User: The target is a phospholipid scramblase family protein from Actinoallomurus.

Target sequence: MDVLFDSPVVRLRQPGKILPTQASYEILDDKRNRLAFATETDRRTRLQMLKATLPTAPPPGARILTVTGTDDQAILLLTRHPNGRLAEVHRPDGGPVGRIRATGTTRHYKLTDDQEQVVATAVGELSLKHFQVTAASGARIAHVSKTWAGPVKEWLTPSDHYKIEFNRDISEPARTLTVMLAIMLDLSLFGPM

Starting minibinder: MSKEERDRAGLLYEMARKFLIYQAGTGLSVEALLARAREKYAPELESEEDWERYKAFLRALRQ

Folding the sequences together gives this model.
Amino acid sequence: MDVLFDSPVVRLRQPGKILPTQASYEILDDKRNRLAFATETDRRTRLQMLKATLPTAPPPGARILTVTGTDDQAILLLTRHPNGRLAEVHRPDGGPVGRIRATGTTRHYKLTDDQEQVVATAVGELSLKHFQVTAASGARIAHVSKTWAGPVKEWLTPSDHYKIEFNRDISEPARTLTVMLAIMLDLSLFGPM
Amino acid sequence: MSKEERDRAGLLYEMARKFLIYQAGTGLSVEALLARAREKYAPELESEEDWERYKAFLRALRQ
Repeated sequence: MDVLFDSPVVRLRQPGKILPTQASYEILDDKRNRLAFATETDRRTRLQMLKATLPTAPPPGARILTVTGTDDQAILLLTRHPNGRLAEVHRPDGGPVGRIRATGTTRHYKLTDDQEQVVATAVGELSLKHFQVTAASGARIAHVSKTWAGPVKEWLTPSDHYKIEFNRDISEPARTLTVMLAIMLDLSLFGPM
Repeated sequence: MSKEERDRAGLLYEMARKFLIYQAGTGLSVEALLARAREKYAPELESEEDWERYKAFLRALRQ
């Protein structure tokens, strides 16, 4: 798998206009240039994916986001299960990349590859503002943080939804799954149903 | 108010604000909106205090 999201810092930002029925996210590099765009798959394309593309049909109510690169080509499919405890990541052709699963509380996650091998875990603070991502080896590989208004005065000034700081270059799929984790976290707390 | 309390209040407010944006046009009563929000956020709202504060934010924003 080629390296996706190749930047020491990746930022996740909702576009300036919030759509009432559809989740959308800009995925930006450390200089805020767009690396990709994630948006909820339209109804017709979603039905095609359920019938022909995804190897296992997700449960009713699952949300599917298409991640598109800078050339408008799909590069990933993110399927979030309706209970918010499992997300699956596929290539556009349906080939599996990995899974993100909440373990126990909503502050602990396992990131697994297409062979169900754990490649990373993420543990969040009680505020849900910071998650530390650790490789299966125990090495720290990323920090995921949510930025939002602090004191009352700052509550009126939105900023990046999430910032992902990679400790050093990591192999796939851990890098890709960490970026998808940030989308999964935002959908669970601040996204459409 | 401590930094943790401000951070927690900010989280609850933003959750309520975003929830209402996505429920715009449904025509649901405040009580129906609260029921949906409780179902969606039950794992994240661990204490009765958090739930009561969330409800206060949602009601204030709904006006």

All structures and effects discussed here come from computation, not from laboratory measurement.

What does K3R/K18L do to the binder?

Advisor: Computed binding goes down. In helix 1, one lysine becomes another positive residue and a second becomes hydrophobic. Neither this design nor the start has a reliable placement on the target, so contacts cannot explain the drop. The start remains the running best.

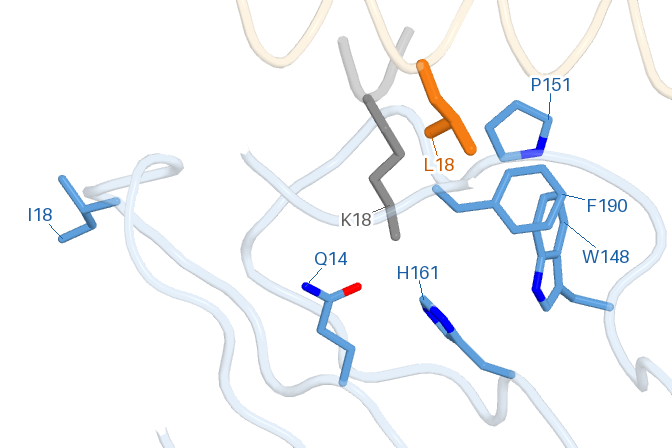
K18L near target W148, H161 and F190, with the old side chain gray, the new one orange and target residues blue. These views use one predicted model apiece and draw its polar contacts as dashes; a bond that most other predictions lack is treated as absent in the text.

User: What about R6N/E46D?

Advisor: Predicted binding is essentially unchanged. Helix 1 loses a positive charge and an acidic loop residue gets shorter, but the binder's position stays uncertain. Neither substitution is kept.

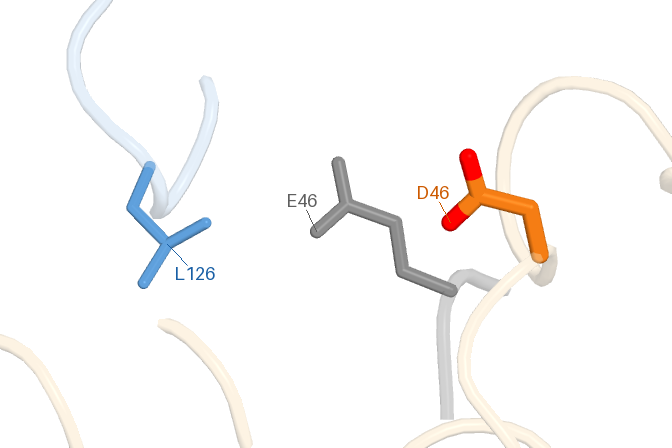
E46D with target L126.

User: And R8N/F19N/E46S?

Advisor: This is a poorer predicted binder than the start. Small polar side chains replace an arginine and an aromatic ring in helix 1, along with the loop glutamate. There is no dependable interface to interpret, and the design is dropped.

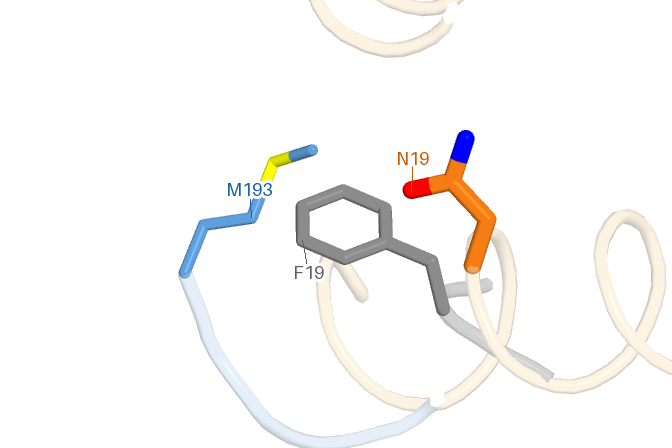
F19N with target M193.

User: How does Y22K/E46K fare?

Advisor: Predicted binding is reduced, so the start stays. Lysines in helix 1 and the loop make the binder more positive and cost it a ring, without giving it a defined site on the target.

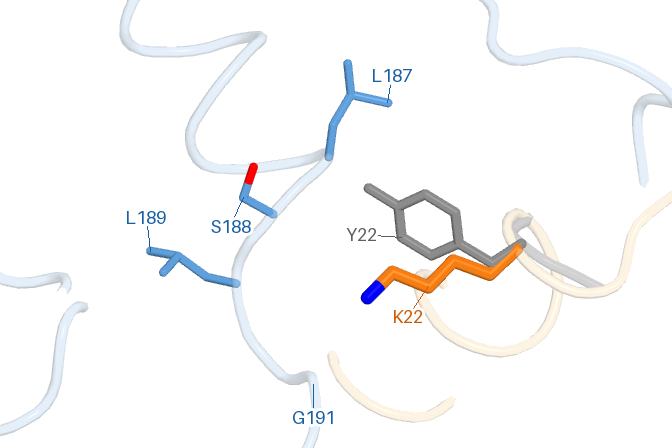
Y22K near target L187, S188 and L189, with the old binder superimposed on the new pose.

User: What happens with G10L/L11V/Y22Q?

Advisor: Computed binding goes down relative to the start, which is retained. All three lie in helix 1. Leucine generally suits a helix better than glycine, and valine less well than leucine, but with the docking unresolved the cause is unclear.

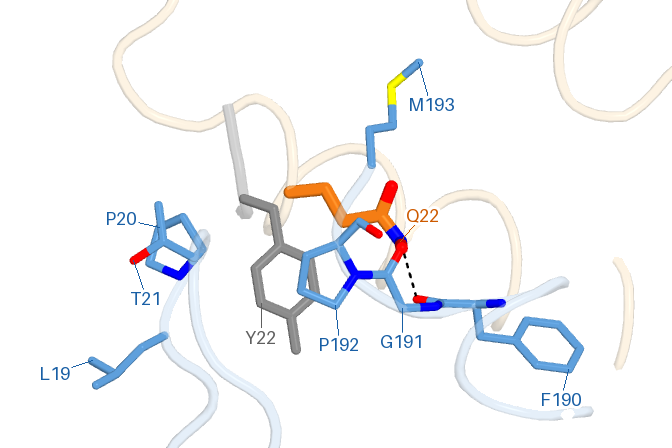
Y22Q with target P20, F190 and P192.

User: What does R6Y/P43A give?

Advisor: Predicted binding stays about the same. Adding a ring to helix 1 and removing a proline from helix 2 still yields no trustworthy complex. The start remains the running best.

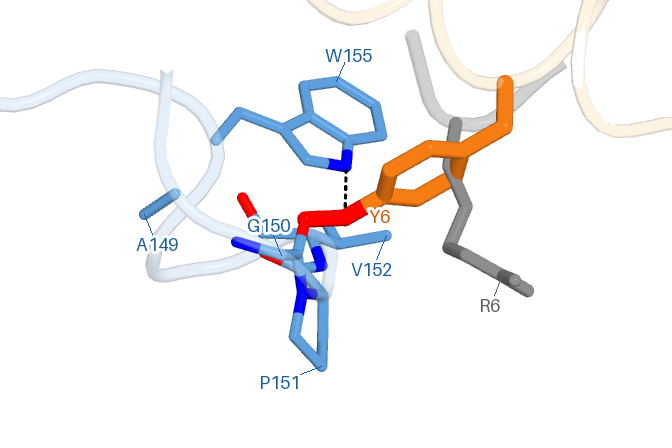
R6Y with target P151, V152 and W155.

User: And D7R/R8Y/A9L?

Advisor: It is a poorer predicted binder and is set aside. These consecutive helix 1 substitutions reverse one charge, remove another and add hydrophobic bulk. The placement is too uncertain to say which matters.

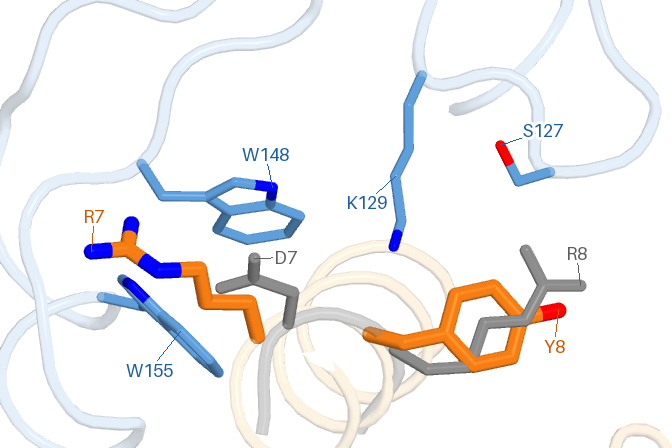
D7R/R8Y near target S127, K129 and W148, with the old binder superimposed on the new pose.

User: How about K18Y/K40R/E44M?

Advisor: Computed binding goes up sharply, and the binder now takes a well-defined position. In helix 1, Y18 rests against target F190. In helix 2, R40 hydrogen-bonds to the backbone of target L187, S188 and G191 and lies against M193, while binder M44 meets target T106 and L189.

Arginine's broad, flat tip can reach several backbone carbonyls at once, and the other two substitutions put uncharged side chains against a largely hydrophobic patch. Both features plausibly help, though the three arrive together and none can take sole credit. This becomes the running best.

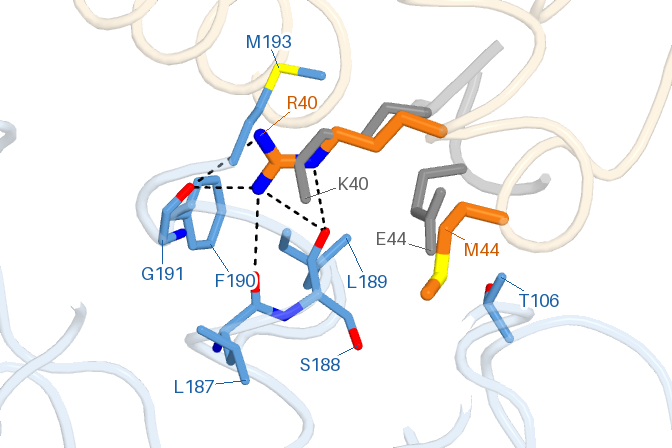
K40R/E44M with target T106, L187, S188, L189 and G191.

User: From there, what does Y22M/R40M/E46W do?

Advisor: Predicted binding is greatly reduced, and the binder no longer docks reliably. In the running best, Y22 hydrogen-bonds to the backbone of target F190, R40 makes its own backbone bonds, and loop residue E46 forms a salt bridge with target R107. The hydrophobic replacements cannot reproduce these interactions, which probably explains the loss. None is kept.

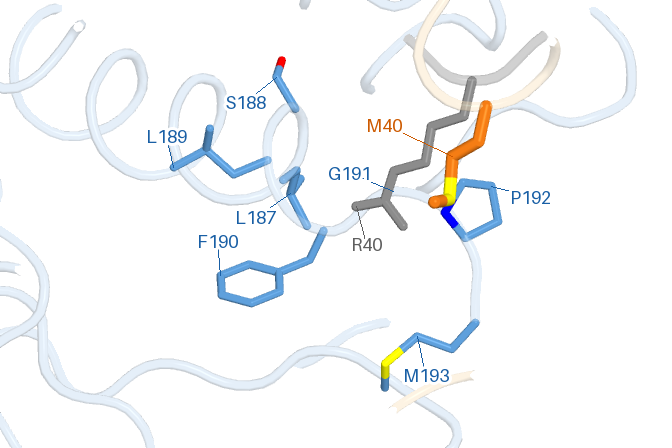
R40M with the target stretch from L187 to M193.

User: And R17E/R40M?

Advisor: Computed binding goes down, and the running best stands. M40 still touches target M193 but loses arginine's backbone hydrogen bonds, the likeliest cause. In helix 1, R17 has no steady partner, and E17 only grazes target V152. New contacts from binder E14 to target K146 and from binder R36 to target M193 apparently do not compensate.

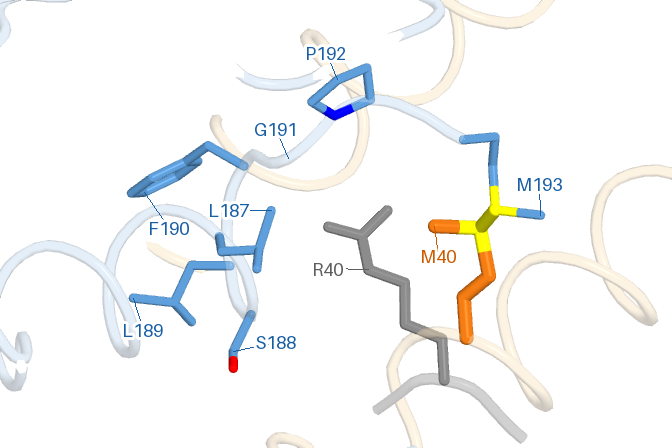
R40M with target L187, S188, G191 and M193.

User: What comes of E4F/Y18F?

Advisor: This is a far poorer predicted binder, with no dependable placement, and it is discarded. Beforehand, E4 in helix 1 just brushes target L126, and Y18 lies against target F190. Phenylalanine keeps the ring at position 18, so the missing hydroxyl may matter, or the new ring at position 4 may be disruptive. The contacts do not decide between them.

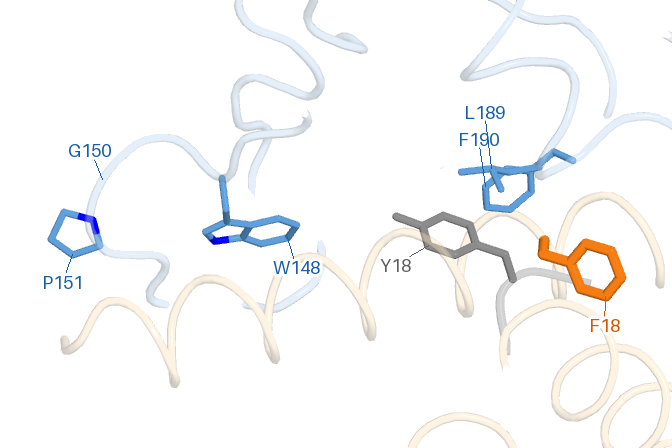
Y18F with target W148, P151 and F190.

User: What about R17E/F19L/E46D?

Advisor: Computed binding falls steeply and the defined interface is lost, so the running best stays. F19 in helix 1 normally contacts target M193, while binder E46 touches target T105 and pairs with R107. Leucine stays hydrophobic and aspartate stays acidic, but both are smaller and may not reach as well. The charge reversal at position 17 could also contribute.

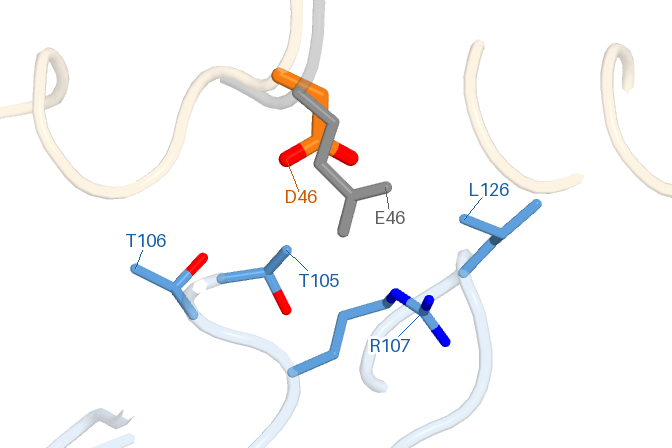
E46D with target T105, T106 and R107.

User: How does R17Y/Y22F compare?

Advisor: Predicted binding is reduced. Y17 gains contact with target P151, and F22 lies against target I18, P20, G191 and P192, but without the hydroxyl it cannot bond to the backbone of target F190. That bond may be worth more than the added packing, although the effect of R17Y is not separated out. Neither is carried forward.

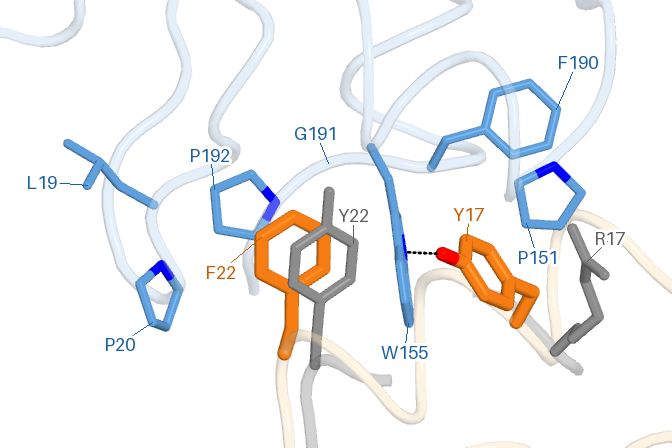
R17Y/Y22F with target P20, P151, F190 and P192.

User: And D7Q/M44L?

Advisor: The result is a much poorer predicted binder whose position is uncertain, and it is dropped. D7 in helix 1 only skims target S127, whereas M44 sits against target T106 and L189. Branched leucine may fit there less well than flexible methionine, but losing the negative charge at position 7 could matter too.

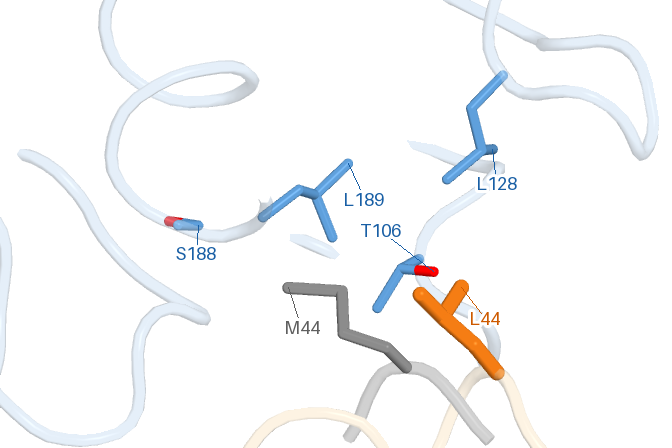
M44L with target T106, S188 and L189.

User: What does L11T/Y22M do?

Advisor: Computed binding goes down, leaving the running best in place. In helix 1, L11 contacts target S127, L128 and F190, and threonine trades that packing for a hydrogen bond to the S127 backbone. M22 keeps contact with target G191 and P192 and adds P20, but loses the F190 backbone bond. Less hydrophobic coverage and the missing hydroxyl are both plausible costs.

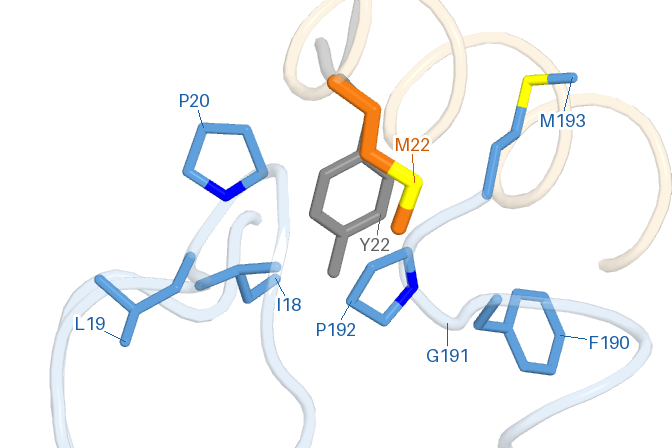
Y22M with target P20, F190, G191 and P192.

User: How about D7E/M44F?

Advisor: Predicted binding is improved. E7 forms a salt bridge with target K129, which the shorter aspartate does not make. F44 keeps methionine's contacts with target T106 and L189 and adds S188, and binder E4 settles against target L126. Longer reach at position 7 and a broader hydrophobic face at 44 may both help. The pair joins the running best.

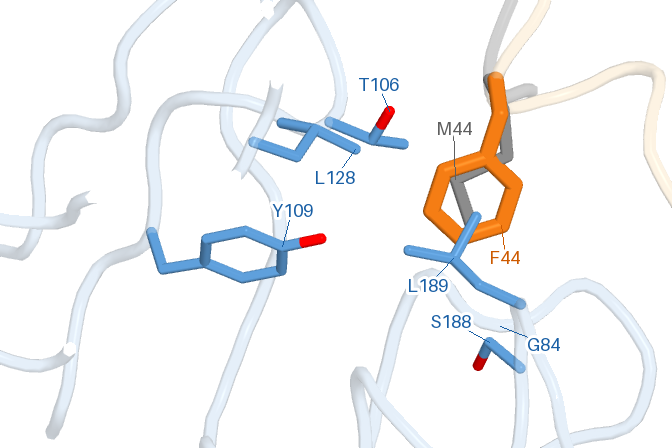
M44F with target T106, S188 and L189.

User: What happens with L11E/M15I/A24M?

Advisor: Computed binding drops sharply, and no reliable complex remains. In the running best, L11 lies among target L128, W148 and F190, where burying a glutamate would probably be costly. M15, a helical turn away, contacts target L189, and the stiffer isoleucine may fit less well. Loop residue A24 has no consistent target partner. All three substitutions are rejected.

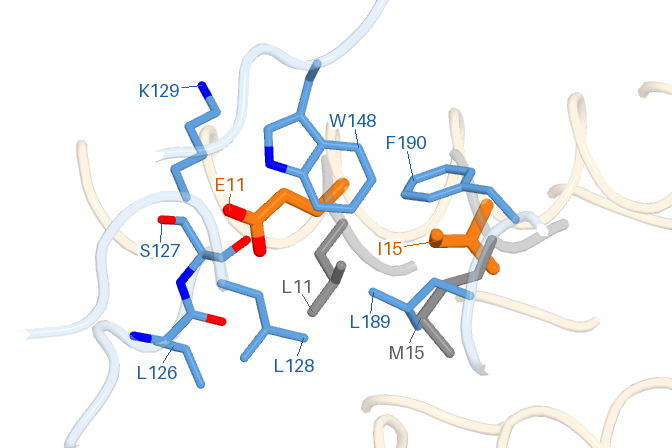
L11E/M15I with target L128, W148, L189 and F190.

User: And Q23T/P43D?

Advisor: This is a better predicted binder and becomes the running best. In helix 2, D43 keeps the hydrogen bond from its backbone to target T106 and adds contact with target R85. An acidic residue plausibly suits that positive neighbor, though no salt bridge is seen. Position 23 in helix 1 only grazes target M193 before and after, and binder L11 regains contact with target S127. The contacts point toward P43D, but it is not tested alone.

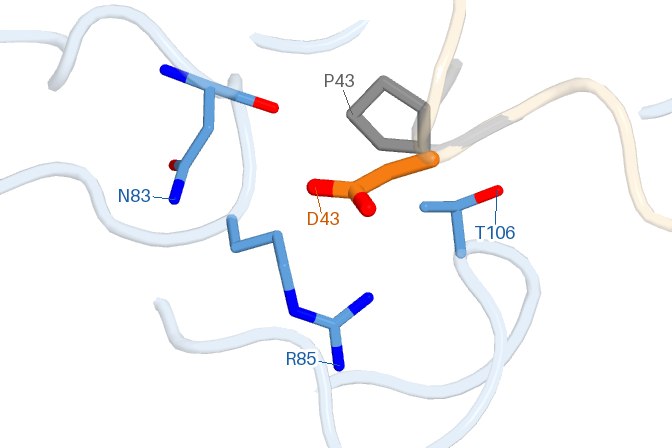
P43D with target N83, R85 and T106.

User: Which design is best overall?

Advisor: The one carrying D7E/K18Y/Q23T/K40R/P43D/E44F relative to the start. Its predicted binding is greatly improved, and its interface is modelled with confidence.

Final sequence: MSKEERERAGLLYEMARYFLIYTAGTGLSVEALLARARERYADFLESEEDWERYKAFLRALRQ

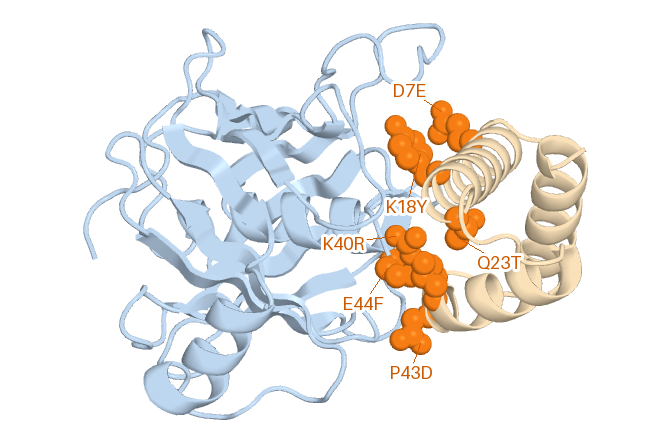
The whole final complex, with the target pale blue, the binder pale orange and side chains that differ from the start as orange spheres.

User: What does this target want from a binder?

Advisor: The predictions favor two helices gathered around the target stretch from L187 to M193, covering its hydrophobic side chains and hydrogen-bonding to its backbone. On helix 2, that means arginine at 40 for the backbone bonds, Y41 bonding to the backbone of target L189, and a large hydrophobic residue at 44, with phenylalanine in the best design. Acidic residues suit the positive edge, with binder D43 beside target R85 and binder E46 paired with target R107.

On helix 1, they favor hydrophobic side chains at 11, 15 and 19, against target L128, L189 and M193 respectively. Tyrosine is favored at 18, against target H161 and F190, and at 22, against target P20 and P192. The hydrogen bond from Y22 shifts to target Q14 in the final model. Binder R8, E14 and I21 extend the interface to target L126, W148 and W155 respectively. Glutamate at 7 is less certain, since it ends up without its salt bridge and close to the like charge of target E125.

The predictions disfavor designs that put methionine at 40, make position 11 polar or charged, remove the hydroxyl at 18 or 22, place leucine at 19 or 44, or shorten E46. Each of these comes with other substitutions, so the preference at any single position remains an inference.